Scientist: What surface does this binder cover?

Colleague: The target is the biotin carboxyl carrier protein of acetyl-CoA carboxylase from Domibacillus. The 92-residue minibinder covers a helix near its N-terminus, pairs with a strand edge, and reaches across neighbouring strands and loops. All structures and binding outcomes here are computed, not measured.

Scientist: The target sequence is: MIKMSDFQEMVNIIDRSSVNVFTFEYEGMKMKLEKQPVLQEKDQKQEFDVSMPNQPTLHEQTNETSKDEVISKDEVINSPMVGTFYARANEDEDPFVQAGDAVEKGQVVCIVEAMKLFNEVQADVDGEIVEVLVKDGEVVEYGQPLFKLKKRS

The starting binder is: SIYSRIQLARRVLKKKGRTFIARYREDEENGLLIMEFRFRVKKNPPLNISIELTKEERKEIAKANGLPEDISPEELFLHFERTLADYILENQ

Computed backbone of the complex, before any changes:
Amino acid sequence: MIKMSDFQEMVNIIDRSSVNVFTFEYEGMKMKLEKQPVLQEKDQKQEFDVSMPNQPTLHEQTNETSKDEVISKDEVINSPMVGTFYARANEDEDPFVQAGDAVEKGQVVCIVEAMKLFNEVQADVDGEIVEVLVKDGEVVEYGQPLFKLKKRS
Amino acid sequence: SIYSRIQLARRVLKKKGRTFIARYREDEENGLLIMEFRFRVKKNPPLNISIELTKEERKEIAKANGLPEDISPEELFLHFERTLADYILENQ
């Protein structure tokens, strides 16, 4: 049966290789190693481009009372995909962040899990977490707000 | 200790904006221990690892590694987790 040294060598071989999926089954033991593309790289800057210059059907009722300048530079961290939100890496660990925590750009703030793949969600800017908008174990949608933060620059 | 290496690997990865995910659960209806891991080293793509073990396989793996055949699922999981932590630390 497999020794931990064999396990480590297998990981080393696959990790260094161009093999994207490796499935190992021996005497009923099942192991799968799978490389995951990086999915959270791009902010979409492409503006809405309309090839059909149709008149937009937009009904806008404007009875607005403009709020004055409260210094409110709130940013939102959105989910990159549909999945299950986890505030922590493991059940026995503290959350990655809580309300009141300072965060740095690139800092992991949560995990969204779908189809047995874990996706780290990172802060886009330096700032302070104002509010955690979802609960641990909650299903989230693409683009759903997860965290509200105050930007610091 | 086994925990010290795991904690060190997590700290090293955190400095690079990365996370070592390690979870296990028991599927009591099918008698399976299911372990899942995810990490990234160097500029490699993130690697996901999924392992499913029957009770007999837990015993056989424990024996092959000089561990008690009645090792708990948690303790067996820690040996897999530690092995990956060592890999992470060796491949910075």

How would glutamate in place of Ile49 change the interaction? That isoleucine, on the binder's third strand, rests against target Phe7 and Leu33.

Colleague: It is predicted to weaken it, so Ile49 stays. No reliable bound arrangement emerges, probably because burying a charge against those hydrophobic side chains is costly.

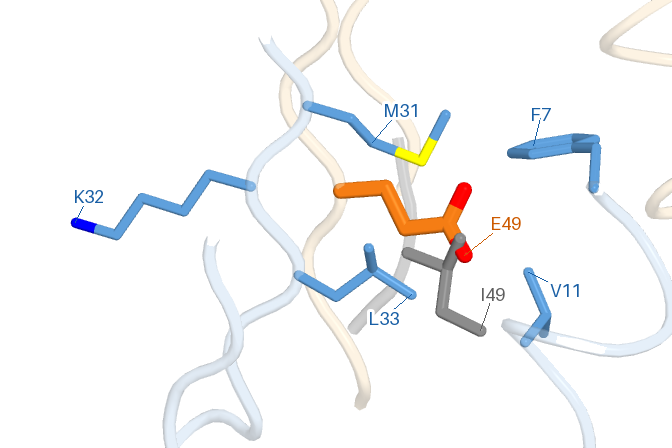
Glutamate (orange) in place of Ile49 (gray), with target residues including Phe7 and Leu33 in blue. Each close-up shows one of several predicted models, with close polar atoms joined by dashes; the description keeps to bonds found in a majority of the models.

Scientist: What happens to affinity with glutamate in place of Ser4, a first-helix residue with no lasting target contact?

Colleague: Predicted affinity rises, making this the best design so far. Glutamate makes no lasting contact either, so the interface doesn't explain the gain.

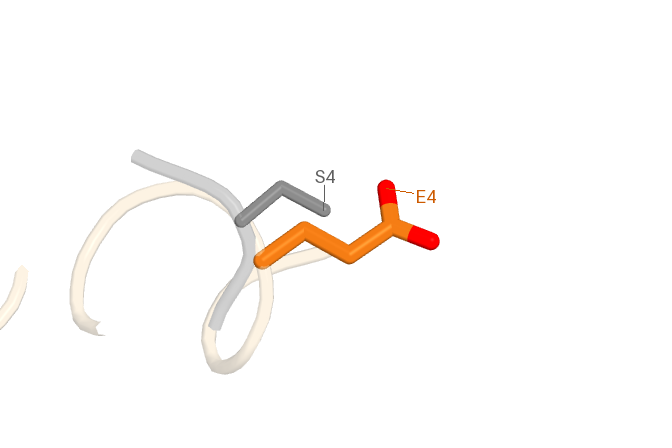
Glutamate in place of the binder's Ser4.

Scientist: In that helix, Arg10 lies against target Glu93 and forms a salt bridge with it. Is serine in place of Arg10 worth it?

Colleague: Probably not; binding is predicted to fall, and Arg10 stays. Serine hardly reaches Glu93, so the lost charge pair is the likely cause.

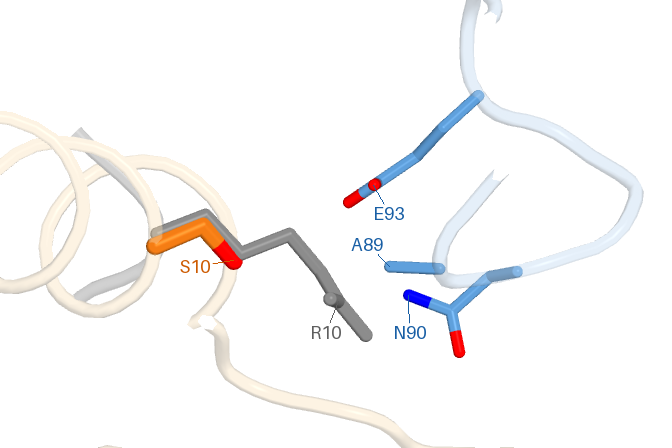
Serine in place of Arg10, with target Ala89, Asn90 and Glu93.

Scientist: Is isoleucine in place of Phe20 likely to make the binder stickier? That loop residue only grazes target Ala89.

Colleague: No, it is predicted to be far less sticky, so Phe20 remains. The variant has no convincing docked structure, which so faint an original contact doesn't explain.

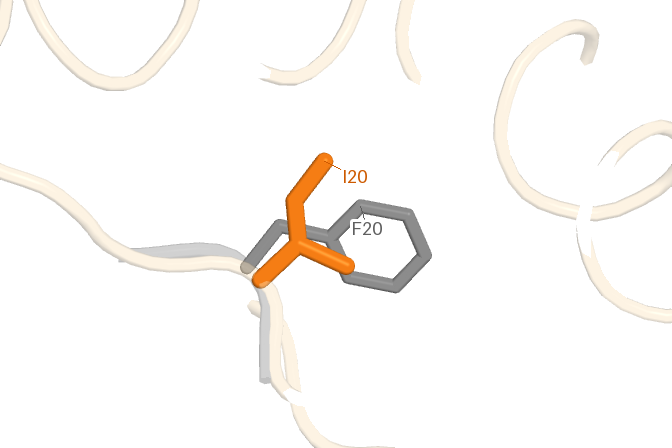
Isoleucine in place of the binder's Phe20.

Scientist: In what direction would valine in place of His79 move binding? The histidine, in the third helix, just brushes target Met4.

Colleague: Downward, by prediction, so His79 stays. Valine settles against Met4, and binder Glu36 gains contact with target Lys116. Valine's poor fit to helices may outweigh those additions.

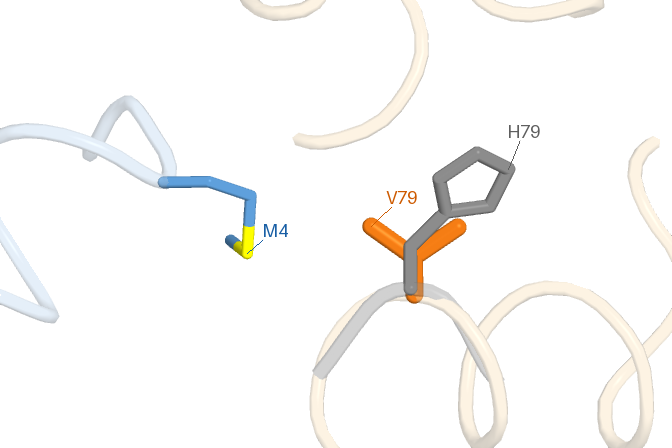
Valine in place of His79, beside target Met4.

Scientist: The binder's loop residue Asn44 touches and hydrogen-bonds to target Asp15. Does methionine in place of Asn44 hurt or help?

Colleague: It hurts predicted binding badly and is dropped. No dependable complex emerges. Methionine's side chain cannot donate that hydrogen bond, which may anchor the loop.

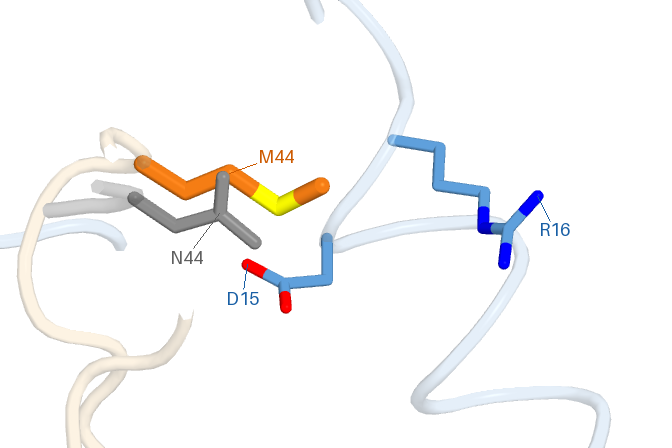
Methionine in place of Asn44, with target Asp15 and Arg16.

Scientist: How would alanine in place of Pro46 change the interaction? This loop proline touches target Gln36 and Val38 and shares a backbone hydrogen bond with Gln36.

Colleague: It is expected to weaken it greatly, so Pro46 stays. The binder can't be placed with confidence, and the cause is unclear, since alanine could make the same backbone bond.

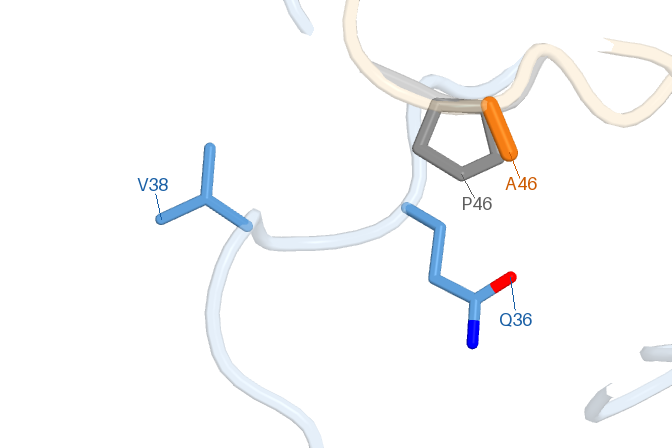
Alanine in place of Pro46, with target Gln36 and Val38.

Scientist: What happens to affinity with methionine in place of Glu57? The glutamate, in the second helix, sits against target Gly28 and Met29.

Colleague: Computed affinity rises sharply, and this becomes the best design so far. Methionine keeps both contacts and adds target Tyr26 and Glu27. Binder Ile49 also reaches target Val11, while binder Glu60 leaves target Met1. A flexible, nonpolar side chain probably suits this tyrosine and methionine patch better than an acid does.

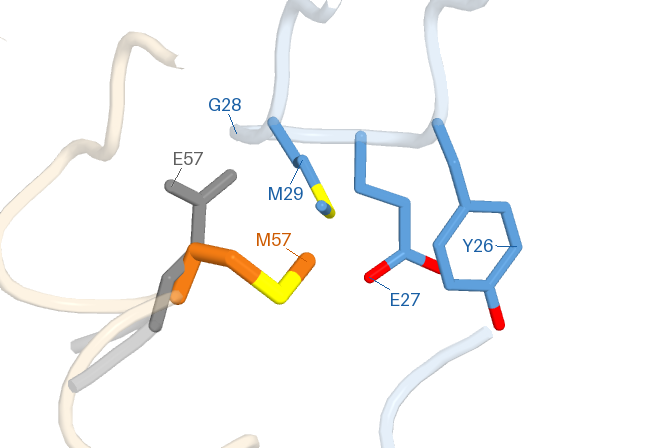
Methionine in place of Glu57, with target Tyr26, Glu27, Gly28 and Met29.

Scientist: I'm thinking about lysine in place of Gln7, which sits in the first helix without a persistent target contact. Worth it?

Colleague: Probably not; modelled binding falls, so Gln7 stays. Lysine finds no steady partner either. Other contacts shift, with binder Arg10 gaining a salt bridge to target Asp92 and binder Pro46 leaving target Val38, but they offer no clear explanation.

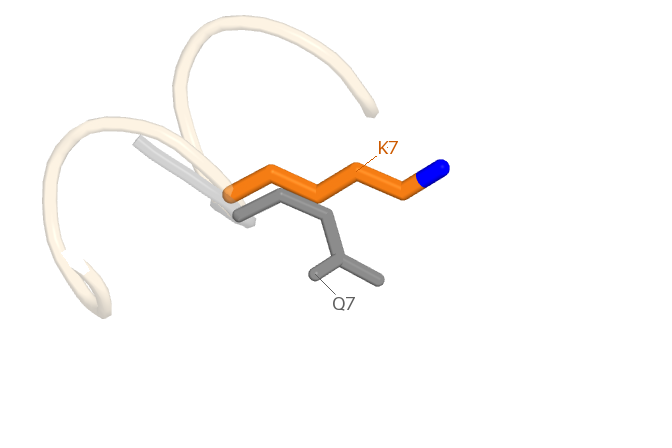
Lysine in place of the binder's Gln7.

Scientist: On the binder's first strand, Arg23 lies against target Tyr86 and Phe118 and hydrogen-bonds to the backbone of target Arg88. Would phenylalanine in place of Arg23 be stickier?

Colleague: No, less sticky in the prediction, so Arg23 remains. The ring keeps both aromatic neighbours and adds target Ala89 and Asn90, but the Arg88 bond goes, as does binder Thr19's backbone bond to target Glu120. The extra packing apparently can't replace those polar contacts.

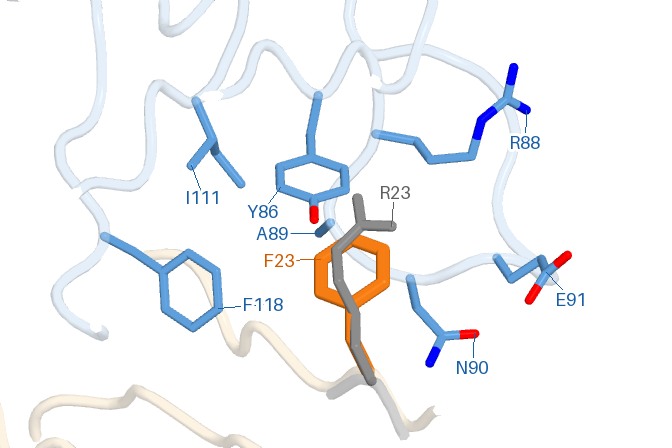
Phenylalanine in place of Arg23, with target residues including Tyr86, Arg88 and Phe118.

Scientist: Which way, if any, would serine in place of Asn91 move binding? Near the binder's end, the asparagine skims target Asn12 and Arg16.

Colleague: Predicted binding stays about level, and the mutation isn't kept. Serine holds no regular contact, suggesting those light touches contribute little.

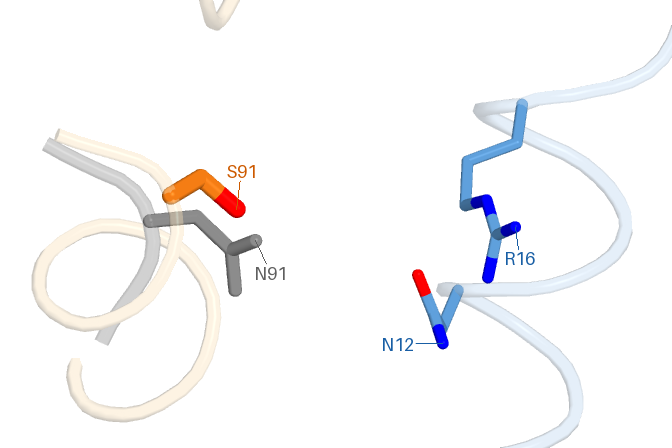
Serine in place of Asn91, with target Asn12 and Arg16.

Scientist: Does serine in place of Arg38 hurt or help? This second-strand arginine touches target Phe118 and Glu120, forms a salt bridge with Glu120, and hydrogen-bonds to target Gln36 and the Phe118 backbone.

Colleague: Neither, as modelled, so Arg38 stays. Serine retains only the packing against Phe118, and a few contacts elsewhere disappear too. Perhaps arginine's polar bonds only just repay the cost of shedding water.

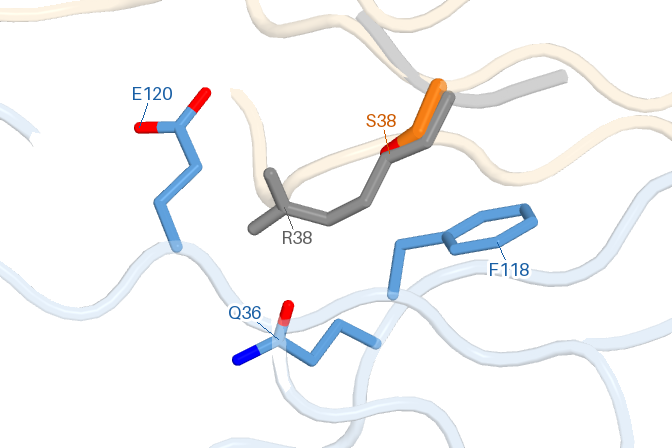
Serine in place of Arg38, with target Gln36, Phe118 and Glu120.

Scientist: How would leucine in place of Phe20, the loop residue grazing target Ala89, change the interaction?

Colleague: Little change is predicted, and Phe20 is retained. Leucine grazes Ala89 too, though binder Arg23 loses its bond to target Arg88 and binder Ile49 leaves target Val11. Since isoleucine fares so much worse, this loop may dislike branching next to the backbone.

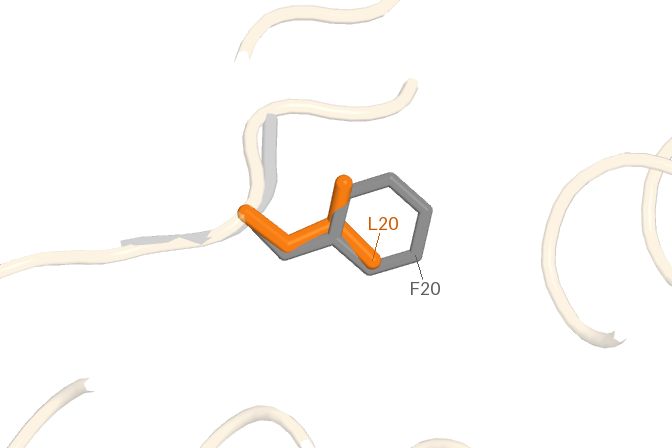
Leucine in place of the binder's Phe20.

Scientist: What happens to affinity with arginine in place of Glu36? That second-strand glutamate touches target Phe118 and sits near another negative charge, target Glu113.

Colleague: Affinity is predicted to rise, and this variant becomes the best design so far. Arginine forms a salt bridge with Glu113, keeps Phe118, and touches target Lys116 despite their like charges. Among other shifts, binder Arg10 gains a salt bridge to target Asp92. Turning repulsion from Glu113 into attraction is the likeliest reason.

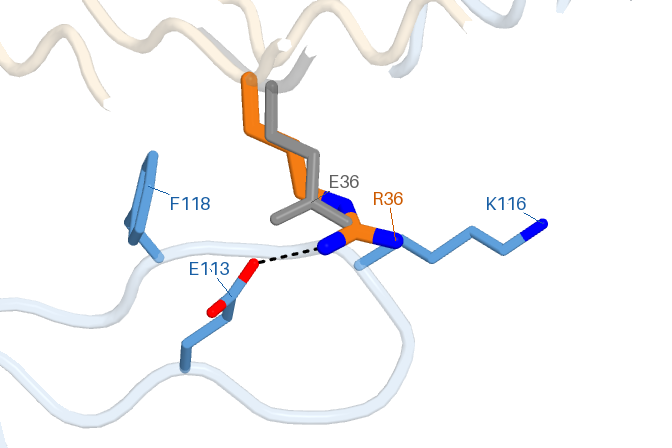
Arginine in place of Glu36, with target Glu113, Lys116 and Phe118.

Scientist: Is valine in place of Arg40 worthwhile? That loop arginine leans on target Val38.

Colleague: Probably not; weaker binding is expected, so Arg40 stays. Valine has no stable contact, binder Pro46 also leaves Val38, and binder Arg10 loses its bridge to target Asp92. Some contacts form elsewhere, but valine may be too short to support this edge.

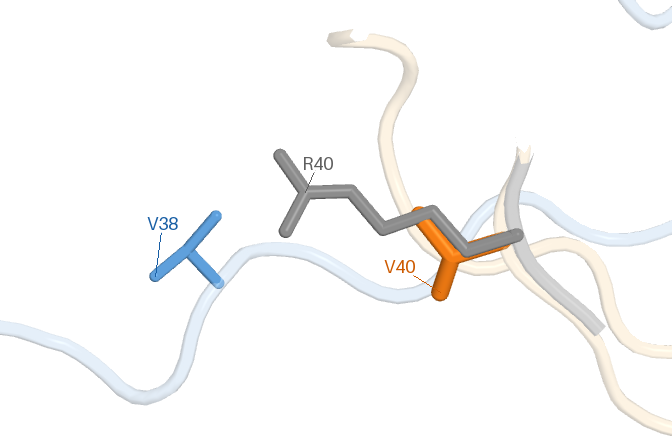
Valine in place of Arg40, with target Val38.

Scientist: Is leucine in place of Ile51 likely to be stickier? The isoleucine, on the third strand, nestles against target Phe7 and Met31.

Colleague: No, predicted binding is essentially unchanged, and Ile51 stays. Leucine touches the same pair, so either hydrophobic shape seems to fit.

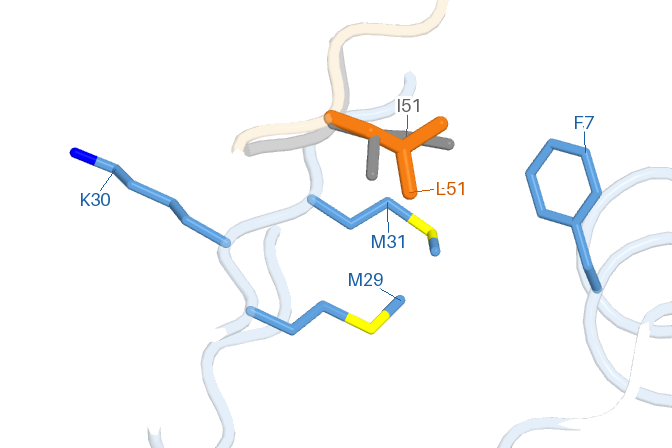
Leucine in place of Ile51, with target residues including Phe7 and Met31.

Scientist: On that strand, Asn48 pairs backbones with target Glu34, touches target Leu117, and hydrogen-bonds to the target's Gln36 and Phe118 backbone. Where would proline in place of Asn48 move binding?

Colleague: Steeply downward in the prediction, so Asn48 remains. Proline keeps a backbone bond with Glu34 and touches target Glu34, Lys35, Gln36 and Leu117, but the bonds to Gln36 and Phe118 vanish. Losing that link between two target segments probably matters, and proline may also strain the strand.

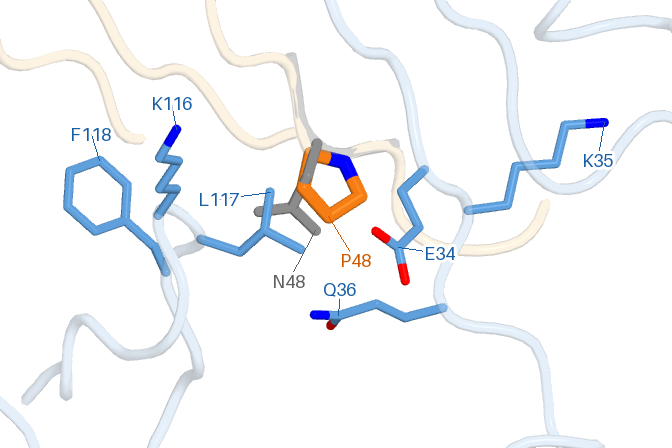
Proline in place of Asn48, with target residues including Glu34, Gln36, Leu117 and Phe118.

Scientist: Does tyrosine in place of Pro46 hurt or help? The proline still touches target Gln36 and Val38, with its backbone bond to Gln36.

Colleague: Neither, by prediction, so Pro46 is kept. Tyrosine preserves the backbone bond without the packing. Proline's ring therefore seems dispensable, and alanine's large drop remains unexplained.

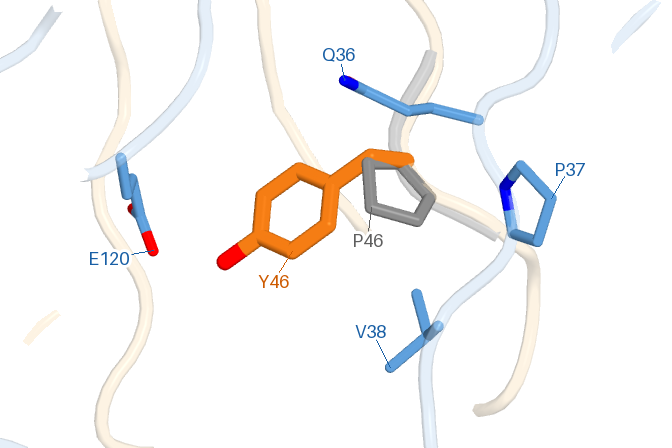
Tyrosine in place of Pro46, with target Gln36, Pro37, Val38 and Glu120.

Scientist: Which design ranks best overall?

Colleague: The one with glutamate in place of Ser4, arginine in place of Glu36 and methionine in place of Glu57. It is predicted to bind far better than the start, with a confidently modelled interface.

Its sequence is: SIYERIQLARRVLKKKGRTFIARYREDEENGLLIMRFRFRVKKNPPLNISIELTKEMRKEIAKANGLPEDISPEELFLHFERTLADYILENQ

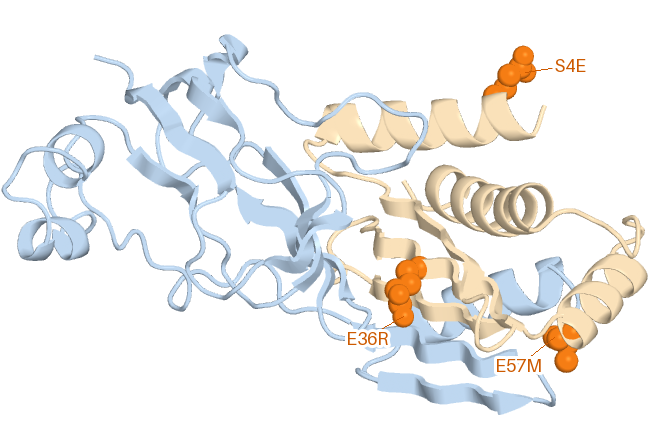
The final complex, with the target pale blue, the binder pale orange and side chains differing from the start as orange spheres.

Scientist: So what does this target want from a binder?

Colleague: The predictions favor a binder strand paired with the target's backbone from Lys30 to Gln36, backed by hydrophobic side chains. Binder Ile49, Phe80, Leu84 and isoleucine or leucine at 51 gather around target Phe7, while methionine at 57 covers target Tyr26 and Met29.

Around that core, they favor binder arginines at 10, 23 and 36, facing the target's acidic groups and backbone, and another at 40 reaching target Val38. Hydrogen-bonding asparagines suit binder positions 44 and 48, and glutamate is preferred at 4 for no evident reason. Position 20 accepts phenylalanine or leucine, 46 accepts proline or tyrosine, and 38 and 91 tolerate serine.

They argue against burying an acid at binder position 49, facing target Glu113 with another acid, or trading the hydrogen bonds at 23, 44 and 48 for nonpolar side chains. Lysine at 7, isoleucine at 20, alanine at 46 and valine at 79 are also disfavored.